# Fitting a nanobody to a HicA toxin

How does a binder grip a surface crowded with lysine and arginine? Their side chains end in positive charges that are costly to take out of water, yet their long stems are hydrocarbon. That was the problem posed by this site on a Streptomyces HicA family toxin, part of a type II toxin-antitoxin system.

The target sequence: MKRRDLMKRLKQIAAEKEVDFTGPEGSGRGRHETYKIGAVKVHVPRHSEIAEGTAESIIRTAVSTPSSRAKKGRTE

The starting nanobody, numbered sequentially like the target rather than by an antibody scheme: EVQLVESGGGLVQAGGSLRLSCAASGFTVSDHDMDWYRQAPGKQRVVVASIDDSGSTLYSNSVKGRFTISRDNAKNTVYLQMNSLKPEDTAVYYCAATLYDPSGGLYFYWGQGTQVTVSS

Backbone model:
Amino acid sequence: MKRRDLMKRLKQIAAEKEVDFTGPEGSGRGRHETYKIGAVKVHVPRHSEIAEGTAESIIRTAVSTPSSRAKKGRTE
Amino acid sequence: EVQLVESGGGLVQAGGSLRLSCAASGFTVSDHDMDWYRQAPGKQRVVVASIDDSGSTLYSNSVKGRFTISRDNAKNTVYLQMNSLKPEDTAVYYCAATLYDPSGGLYFYWGQGTQVTVSS
């Protein structure tokens, strides 16, 4: 999967959930860039191509982010 | 080599408008994903608008319907038209580009930022 397509999907997920897309964070020295979808962190490799299993795991993490309009009293 | 220069920020009354510009050199803006970020005092940088190489756009929920990202390929420039400005839009606005090198790595480039201050 192309990294640019993964990044567009992550920004789209944030918009659909009505939460902020934050990042990149950190020094830019690691193998990954850290982003946030709402309060949920994702770590995206700094390569133009992302292994499909890695991309699927990142998308699954992003999709698990609570929507701002679906907030309920929940314990951590 | 690669350079992004933002301009057009300033002080504006609530309900007003500003147009930010991001002049790019060292690459072609229409070949890449371009973003506008903003960073309010004490907060992290967040995406407010994105435009991809096909011209498709995305907006954060907080600016949708009020802000418009666009580009002028002849001038190699990206714009952010900001209408119906609110005090909560006060931030430093950054233009950003993600470039991929032929070896499969990537580079992030940021402009210097331009201050937008919306008074109530």

All structures and binding outcomes here were computed, and none was checked by experiment.

At the start, the nanobody's CDR1 and CDR2 loops faced the target helix bearing Arg4, Lys8 and Lys11. Its framework lay along the target loop around Phe21, while CDR3 reached target Arg3, Arg46 and Ser48. Each design was made from, and compared with, the best one so far, called the parent.

## Ser50→Ala

Ser50→Ala in CDR2 left predicted affinity about the same and was not kept. The serine had only grazed target Lys11, and alanine made no lasting contact, so the hydroxyl apparently contributed little.

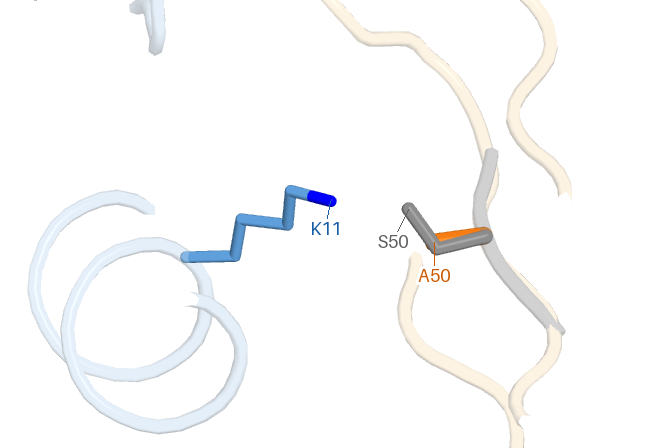
Ser50→Ala beside target Lys11, with the old side chain gray, the new one orange and target residues blue. The close-ups each come from a single predicted structure, whose polar contacts are dashed; the text goes by what most predictions agree on, which may be fewer bonds.

## Asp33→Gln

With Asp33→Gln in CDR1, the nanobody was predicted to bind far worse, and the parent stayed. The aspartate had formed a salt bridge with target Arg4. Neutral glutamine cannot replace that charge pairing, a plausible cause, although the new complex was too uncertain to inspect.

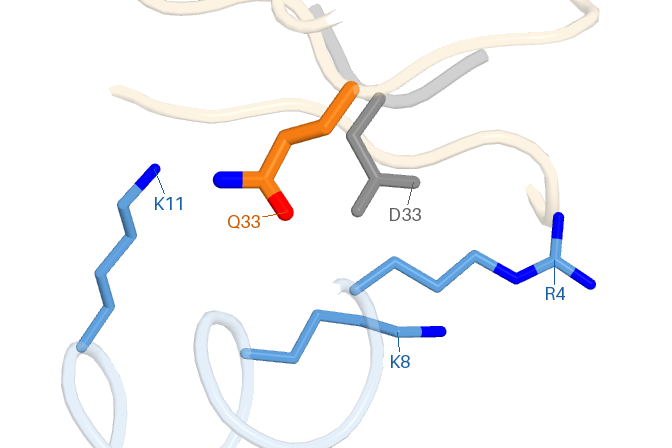
Asp33→Gln with target Arg4, Lys8 and Lys11.

## Asp35→Lys + Tyr100→Asn + Gly104→Leu

Asp35→Lys + Tyr100→Asn + Gly104→Leu was strongly disfavored by the calculation and dropped. In the parent, Asp35 of CDR1 paired with target Lys11. In CDR3, Tyr100 rested against target Arg3, Arg4 and Ser48, and Gly104 hydrogen-bonded to that serine, backbone to backbone. No reliable binding geometry emerged. Charge reversal, loss of the ring or crowding at the glycine could each have been responsible.

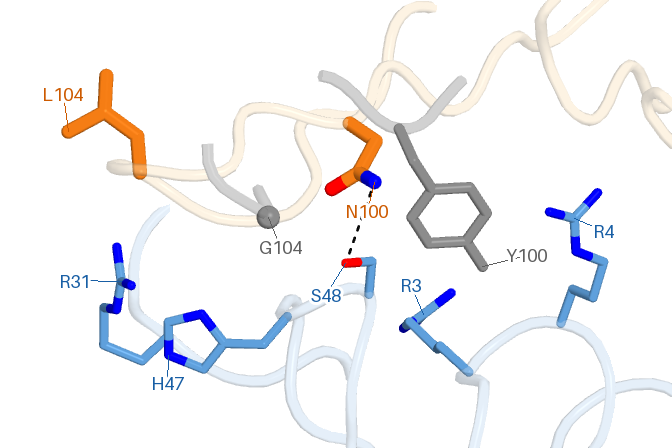
Tyr100→Asn + Gly104→Leu near target Arg3, Arg4, His47 and Ser48.

## Asp53→Ser

Asp53→Ser in CDR2 came out roughly level by the score, so the parent remained. A salt bridge to target Arg4 disappeared, as did a backbone hydrogen bond between binder Arg45 and target Gly23. Binder Asp33 and Asp53 thus shared a partner, but Asp53 seemed much more dispensable.

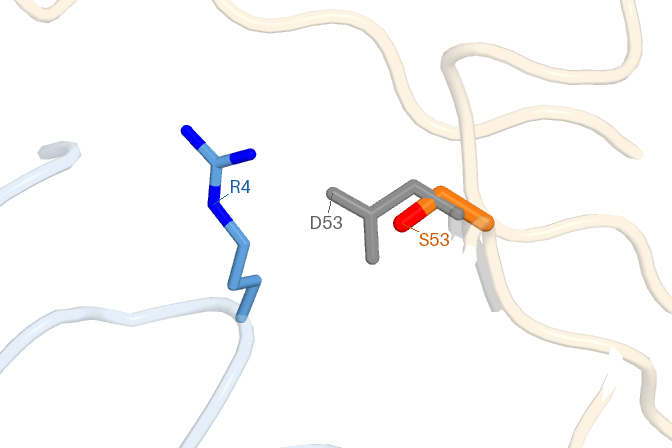
Asp53→Ser beside target Arg4.

## Gly105→Lys

Predicted affinity was far higher with Gly105→Lys in CDR3, and this design became the parent. The glycine had no persistent contact, and lysine merely brushed target Arg46. Binder Tyr100 gained packing against target His47, while binder Arg45, Val46 and Asp52 lost some contact. These changes did not explain so large a gain. Perhaps replacing a flexible glycine steadied the loop.

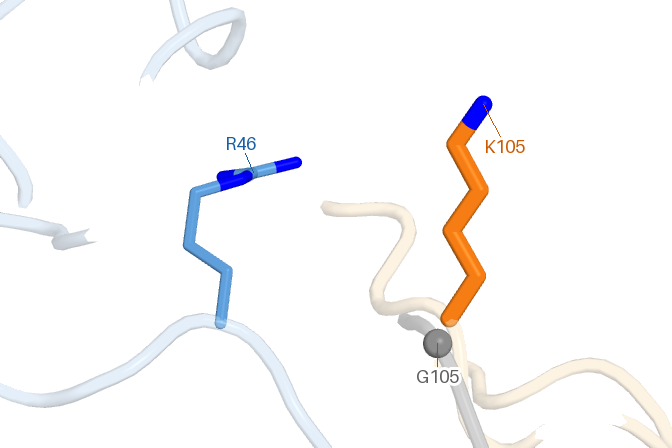
Gly105→Lys beside target Arg46.

## Ser50→Asp + Asp53→Tyr + Tyr100→Leu

Ser50→Asp + Asp53→Tyr + Tyr100→Leu was far inferior by the score and was discarded. Asp50 gained a salt bridge to target Lys11, while position 53 exchanged its bridge to target Arg4 for packing. Leu100 still met target Ser48 but lost the tyrosine's contacts with Arg3 and His47. The missing ring was a reasonable suspect, though that mutation was never tested alone.

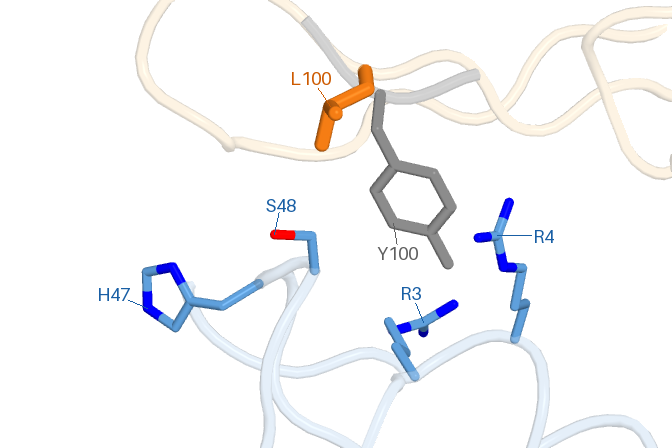
Tyr100→Leu among target Arg3, Arg4, His47 and Ser48.

## Asp35→Tyr

The calculation heavily disfavored Asp35→Tyr, and the aspartate stayed. It had formed a salt bridge with target Lys11, and the mutant could not be placed with confidence. A bulky, neutral ring probably suited neither the charge nor the space there.

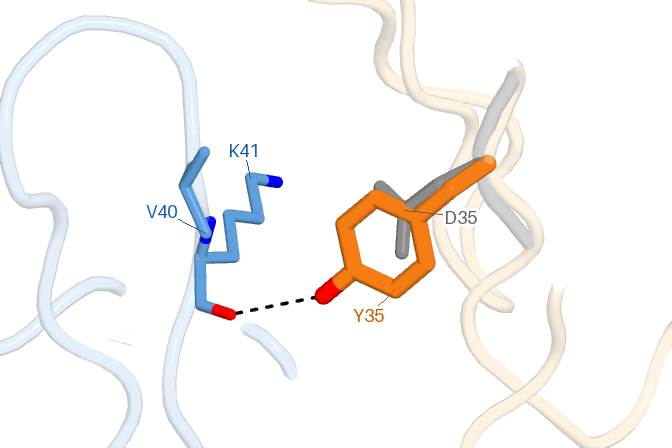
Asp35→Tyr with target Val40 and Lys41, the parent overlaid on the new pose.

## Met34→Val

Met34→Val in CDR1 made no appreciable difference to predicted binding and was not retained. Neither side chain steadily touched the target. This position usually points into a nanobody's core, even when its neighbors face outward.

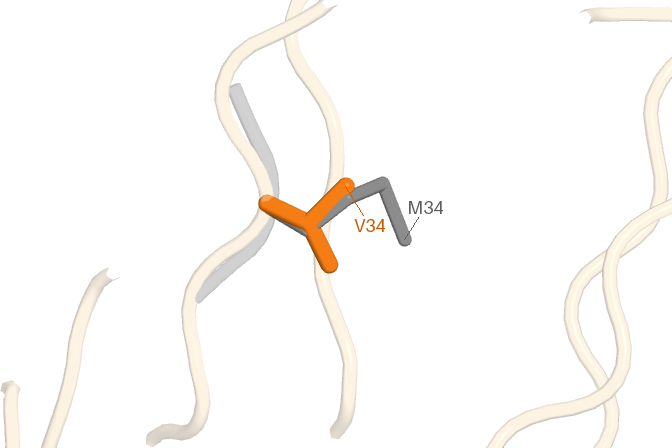
Met34→Val, with no target residue near enough to draw.

## Leu58→Tyr + Tyr100→Val + Gly104→Thr

Predicted affinity was far lower for Leu58→Tyr + Tyr100→Val + Gly104→Thr, so the parent stood. Leu58 in CDR2 had leaned on target Gln12, while Tyr100 and Gly104 held the target loop around Ser48. Branched side chains may have fitted poorly against that loop, but there was no dependable pose, and the mutations' effects could not be separated.

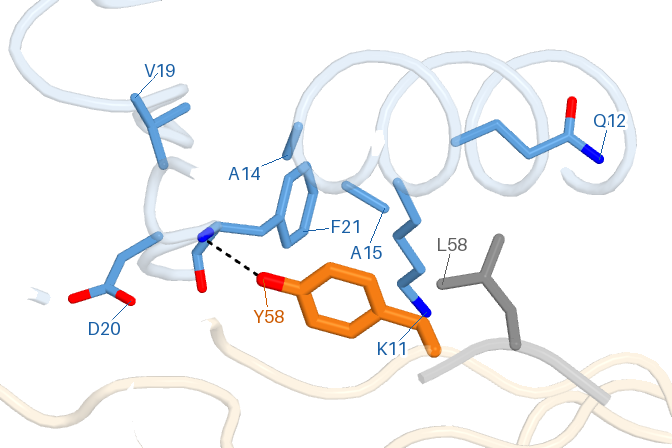
Leu58→Tyr near target Lys11, Gln12, Ala15 and Phe21.

## Leu58→Phe

Leu58→Phe was predicted to bind worse and was set aside. Packing shifted from target Gln12 to Lys11. Among other changes, binder Ser50 gained a hydrogen bond to that lysine, but binder Asp52 lost its salt bridge with target Lys8. The larger ring may have disturbed the fit along the helix.

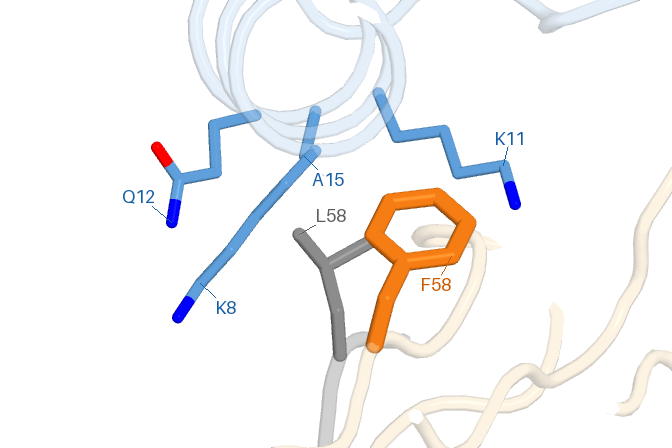
Leu58→Phe with target Lys8, Lys11, Gln12 and Ala15.

## Asp52→Phe

Asp52→Phe in CDR2 was superior by the score and joined Lys105 in the parent. A salt bridge with target Lys8 gave way to packing against the same residue. An exposed ion pair often earns little, because water already satisfies both charges, so covering the lysine's hydrocarbon stem may have been worth more.

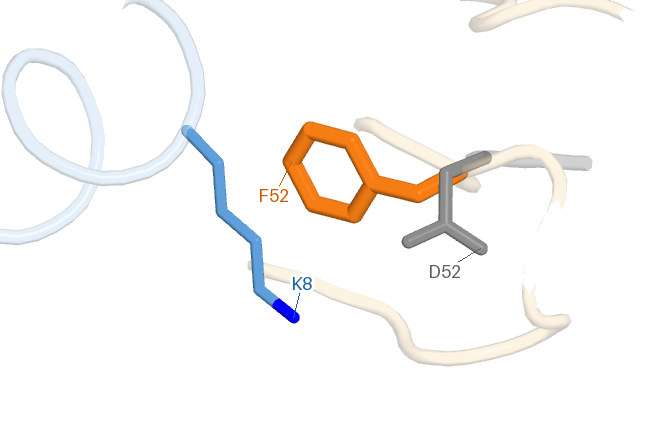
Asp52→Phe beside target Lys8.

## Phe52→Met

Phe52→Met lowered predicted affinity, and phenylalanine stayed. Both side chains lay against target Lys8, so the contacts offered no explanation. Flexible methionine may have paid more to settle into place.

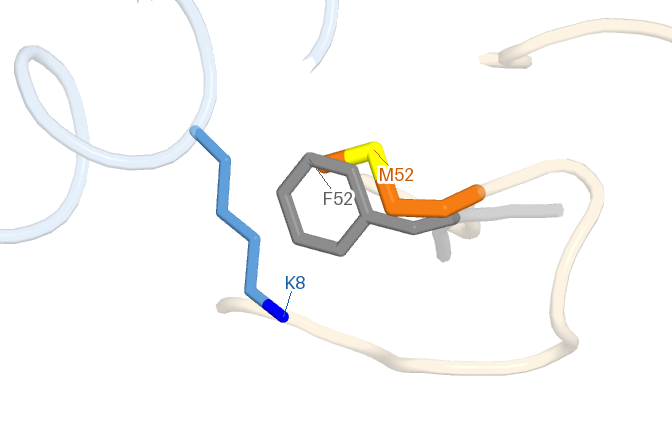
Phe52→Met beside target Lys8.

## Thr28→Asp + Pro102→Tyr + Lys105→Thr

The design carrying Thr28→Asp + Pro102→Tyr + Lys105→Thr was inferior by the score and went no further. Positions 28 in CDR1 and 102 in CDR3 had no stable target contact before or after. Lys105 had skimmed target Arg46 and His47, whereas threonine skimmed only Arg46, and binder Ser103 lost a backbone hydrogen bond to His47. This suggested a change in loop shape without identifying the mutation responsible.

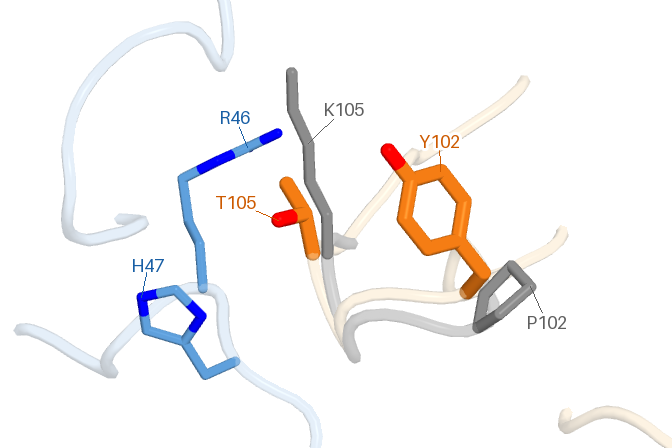
Lys105→Thr + Pro102→Tyr near target Arg46 and His47.

## Ser50→Gln + Thr98→Gln + Tyr100→Trp

Ser50→Gln + Thr98→Gln + Tyr100→Trp was predicted to bind far worse and was rejected. Ser50 had lightly touched target Lys11, and Thr98 in CDR3 had just reached target Arg3, against which Tyr100 also packed. Every replacement was larger, so crowding was possible, but no trustworthy structure was available to show it.

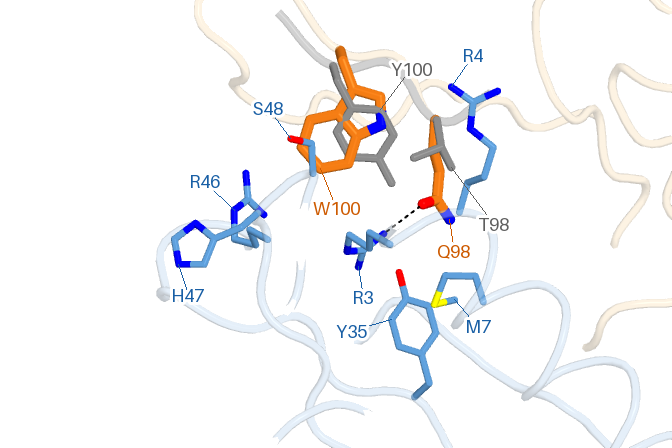
Tyr100→Trp + Thr98→Gln among target Arg3, Arg4, Arg46, His47 and Ser48.

## Phe52→Asp + Tyr100→Trp + Gly104→Trp

The calculation strongly disfavored Phe52→Asp + Tyr100→Trp + Gly104→Trp, leaving the parent in place. The reversion removed the ring from target Lys8, and the tryptophans added bulk where Tyr100 and Gly104 had met target Ser48. Any of these could have hurt, and the binding mode was unresolved.

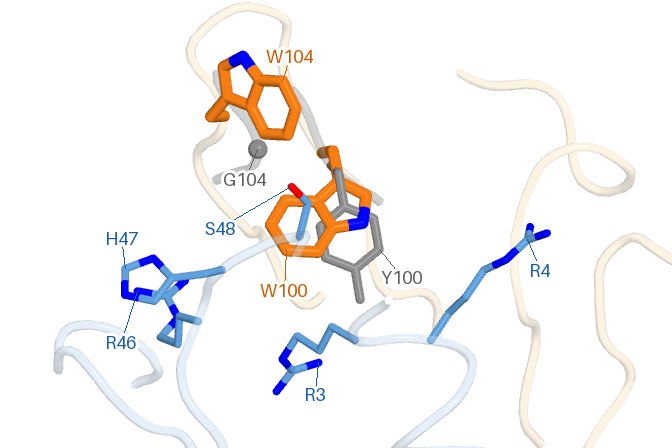
Tyr100→Trp + Gly104→Trp among target Arg3, Arg4, Arg46, His47 and Ser48.

## Phe52→Pro + Thr98→Asp + Phe108→Met

Phe52→Pro + Thr98→Asp + Phe108→Met was predicted to bind better and was adopted. Pro52 kept only a glancing contact with target Lys8, but Asp98 turned a faint contact with target Arg3 into a salt bridge. Met108 in CDR3 preserved packing against target Pro24 and also reached Glu33.

Elsewhere, binder Asp33, Arg45 and Val46 recovered their starting contacts with target Arg4, Gly23 and Thr22, respectively, while binder Tyr37 and Ser56 lost some contact. The new charge pair may have driven the gain, but only the combination was tested.

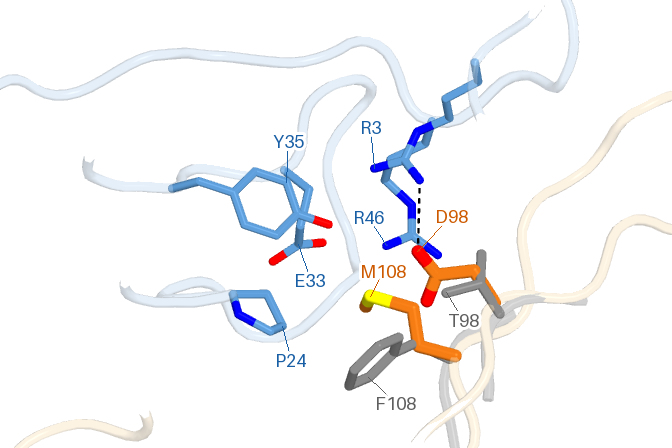
Phe108→Met + Thr98→Asp near target Arg3, Pro24 and Glu33.

## The design and its target

The best design overall carried Asp52→Pro + Thr98→Asp + Gly105→Lys + Phe108→Met. Its interface was confidently modelled, and its predicted affinity was far higher than the starting nanobody's.

Its sequence: EVQLVESGGGLVQAGGSLRLSCAASGFTVSDHDMDWYRQAPGKQRVVVASIPDSGSTLYSNSVKGRFTISRDNAKNTVYLQMNSLKPEDTAVYYCAADLYDPSGKLYMYWGQGTQVTVSS

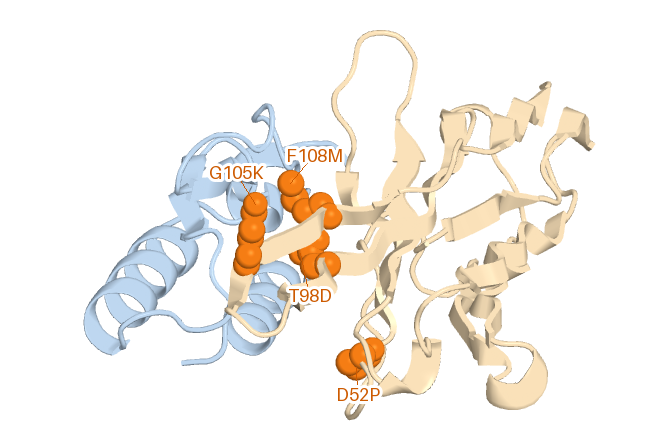
The whole final complex, with the target pale blue, the binder pale orange and side chains that differ from the start as orange spheres.

So what did this target want? The predictions favored acids in particular places: binder Asp33 against target Arg4, Asp35 against target Lys11 and, within a combination, Asp98 against target Arg3. Other salt bridges were expendable. Binder position 53 tolerated serine, and at position 52 phenylalanine was preferred to aspartate or methionine, with proline accepted alongside other mutations.

For packing, the favored design used Leu58 on the target helix, Tyr100 against target Arg3, His47 and Ser48, and Met108 and Trp110 on target Pro24. Backbone hydrogen bonds tied binder Arg45, Val47, Gly104 and Leu106 to the target's loops. Lysine was strongly preferred to glycine at binder position 105, despite little direct contact.

The predictions argued against giving up the acids at binder positions 33 and 35, or putting a ring at 58. They also suggested leaving Tyr100 and Gly104 alone: every design that changed either was predicted to bind far worse, although each carried other mutations too.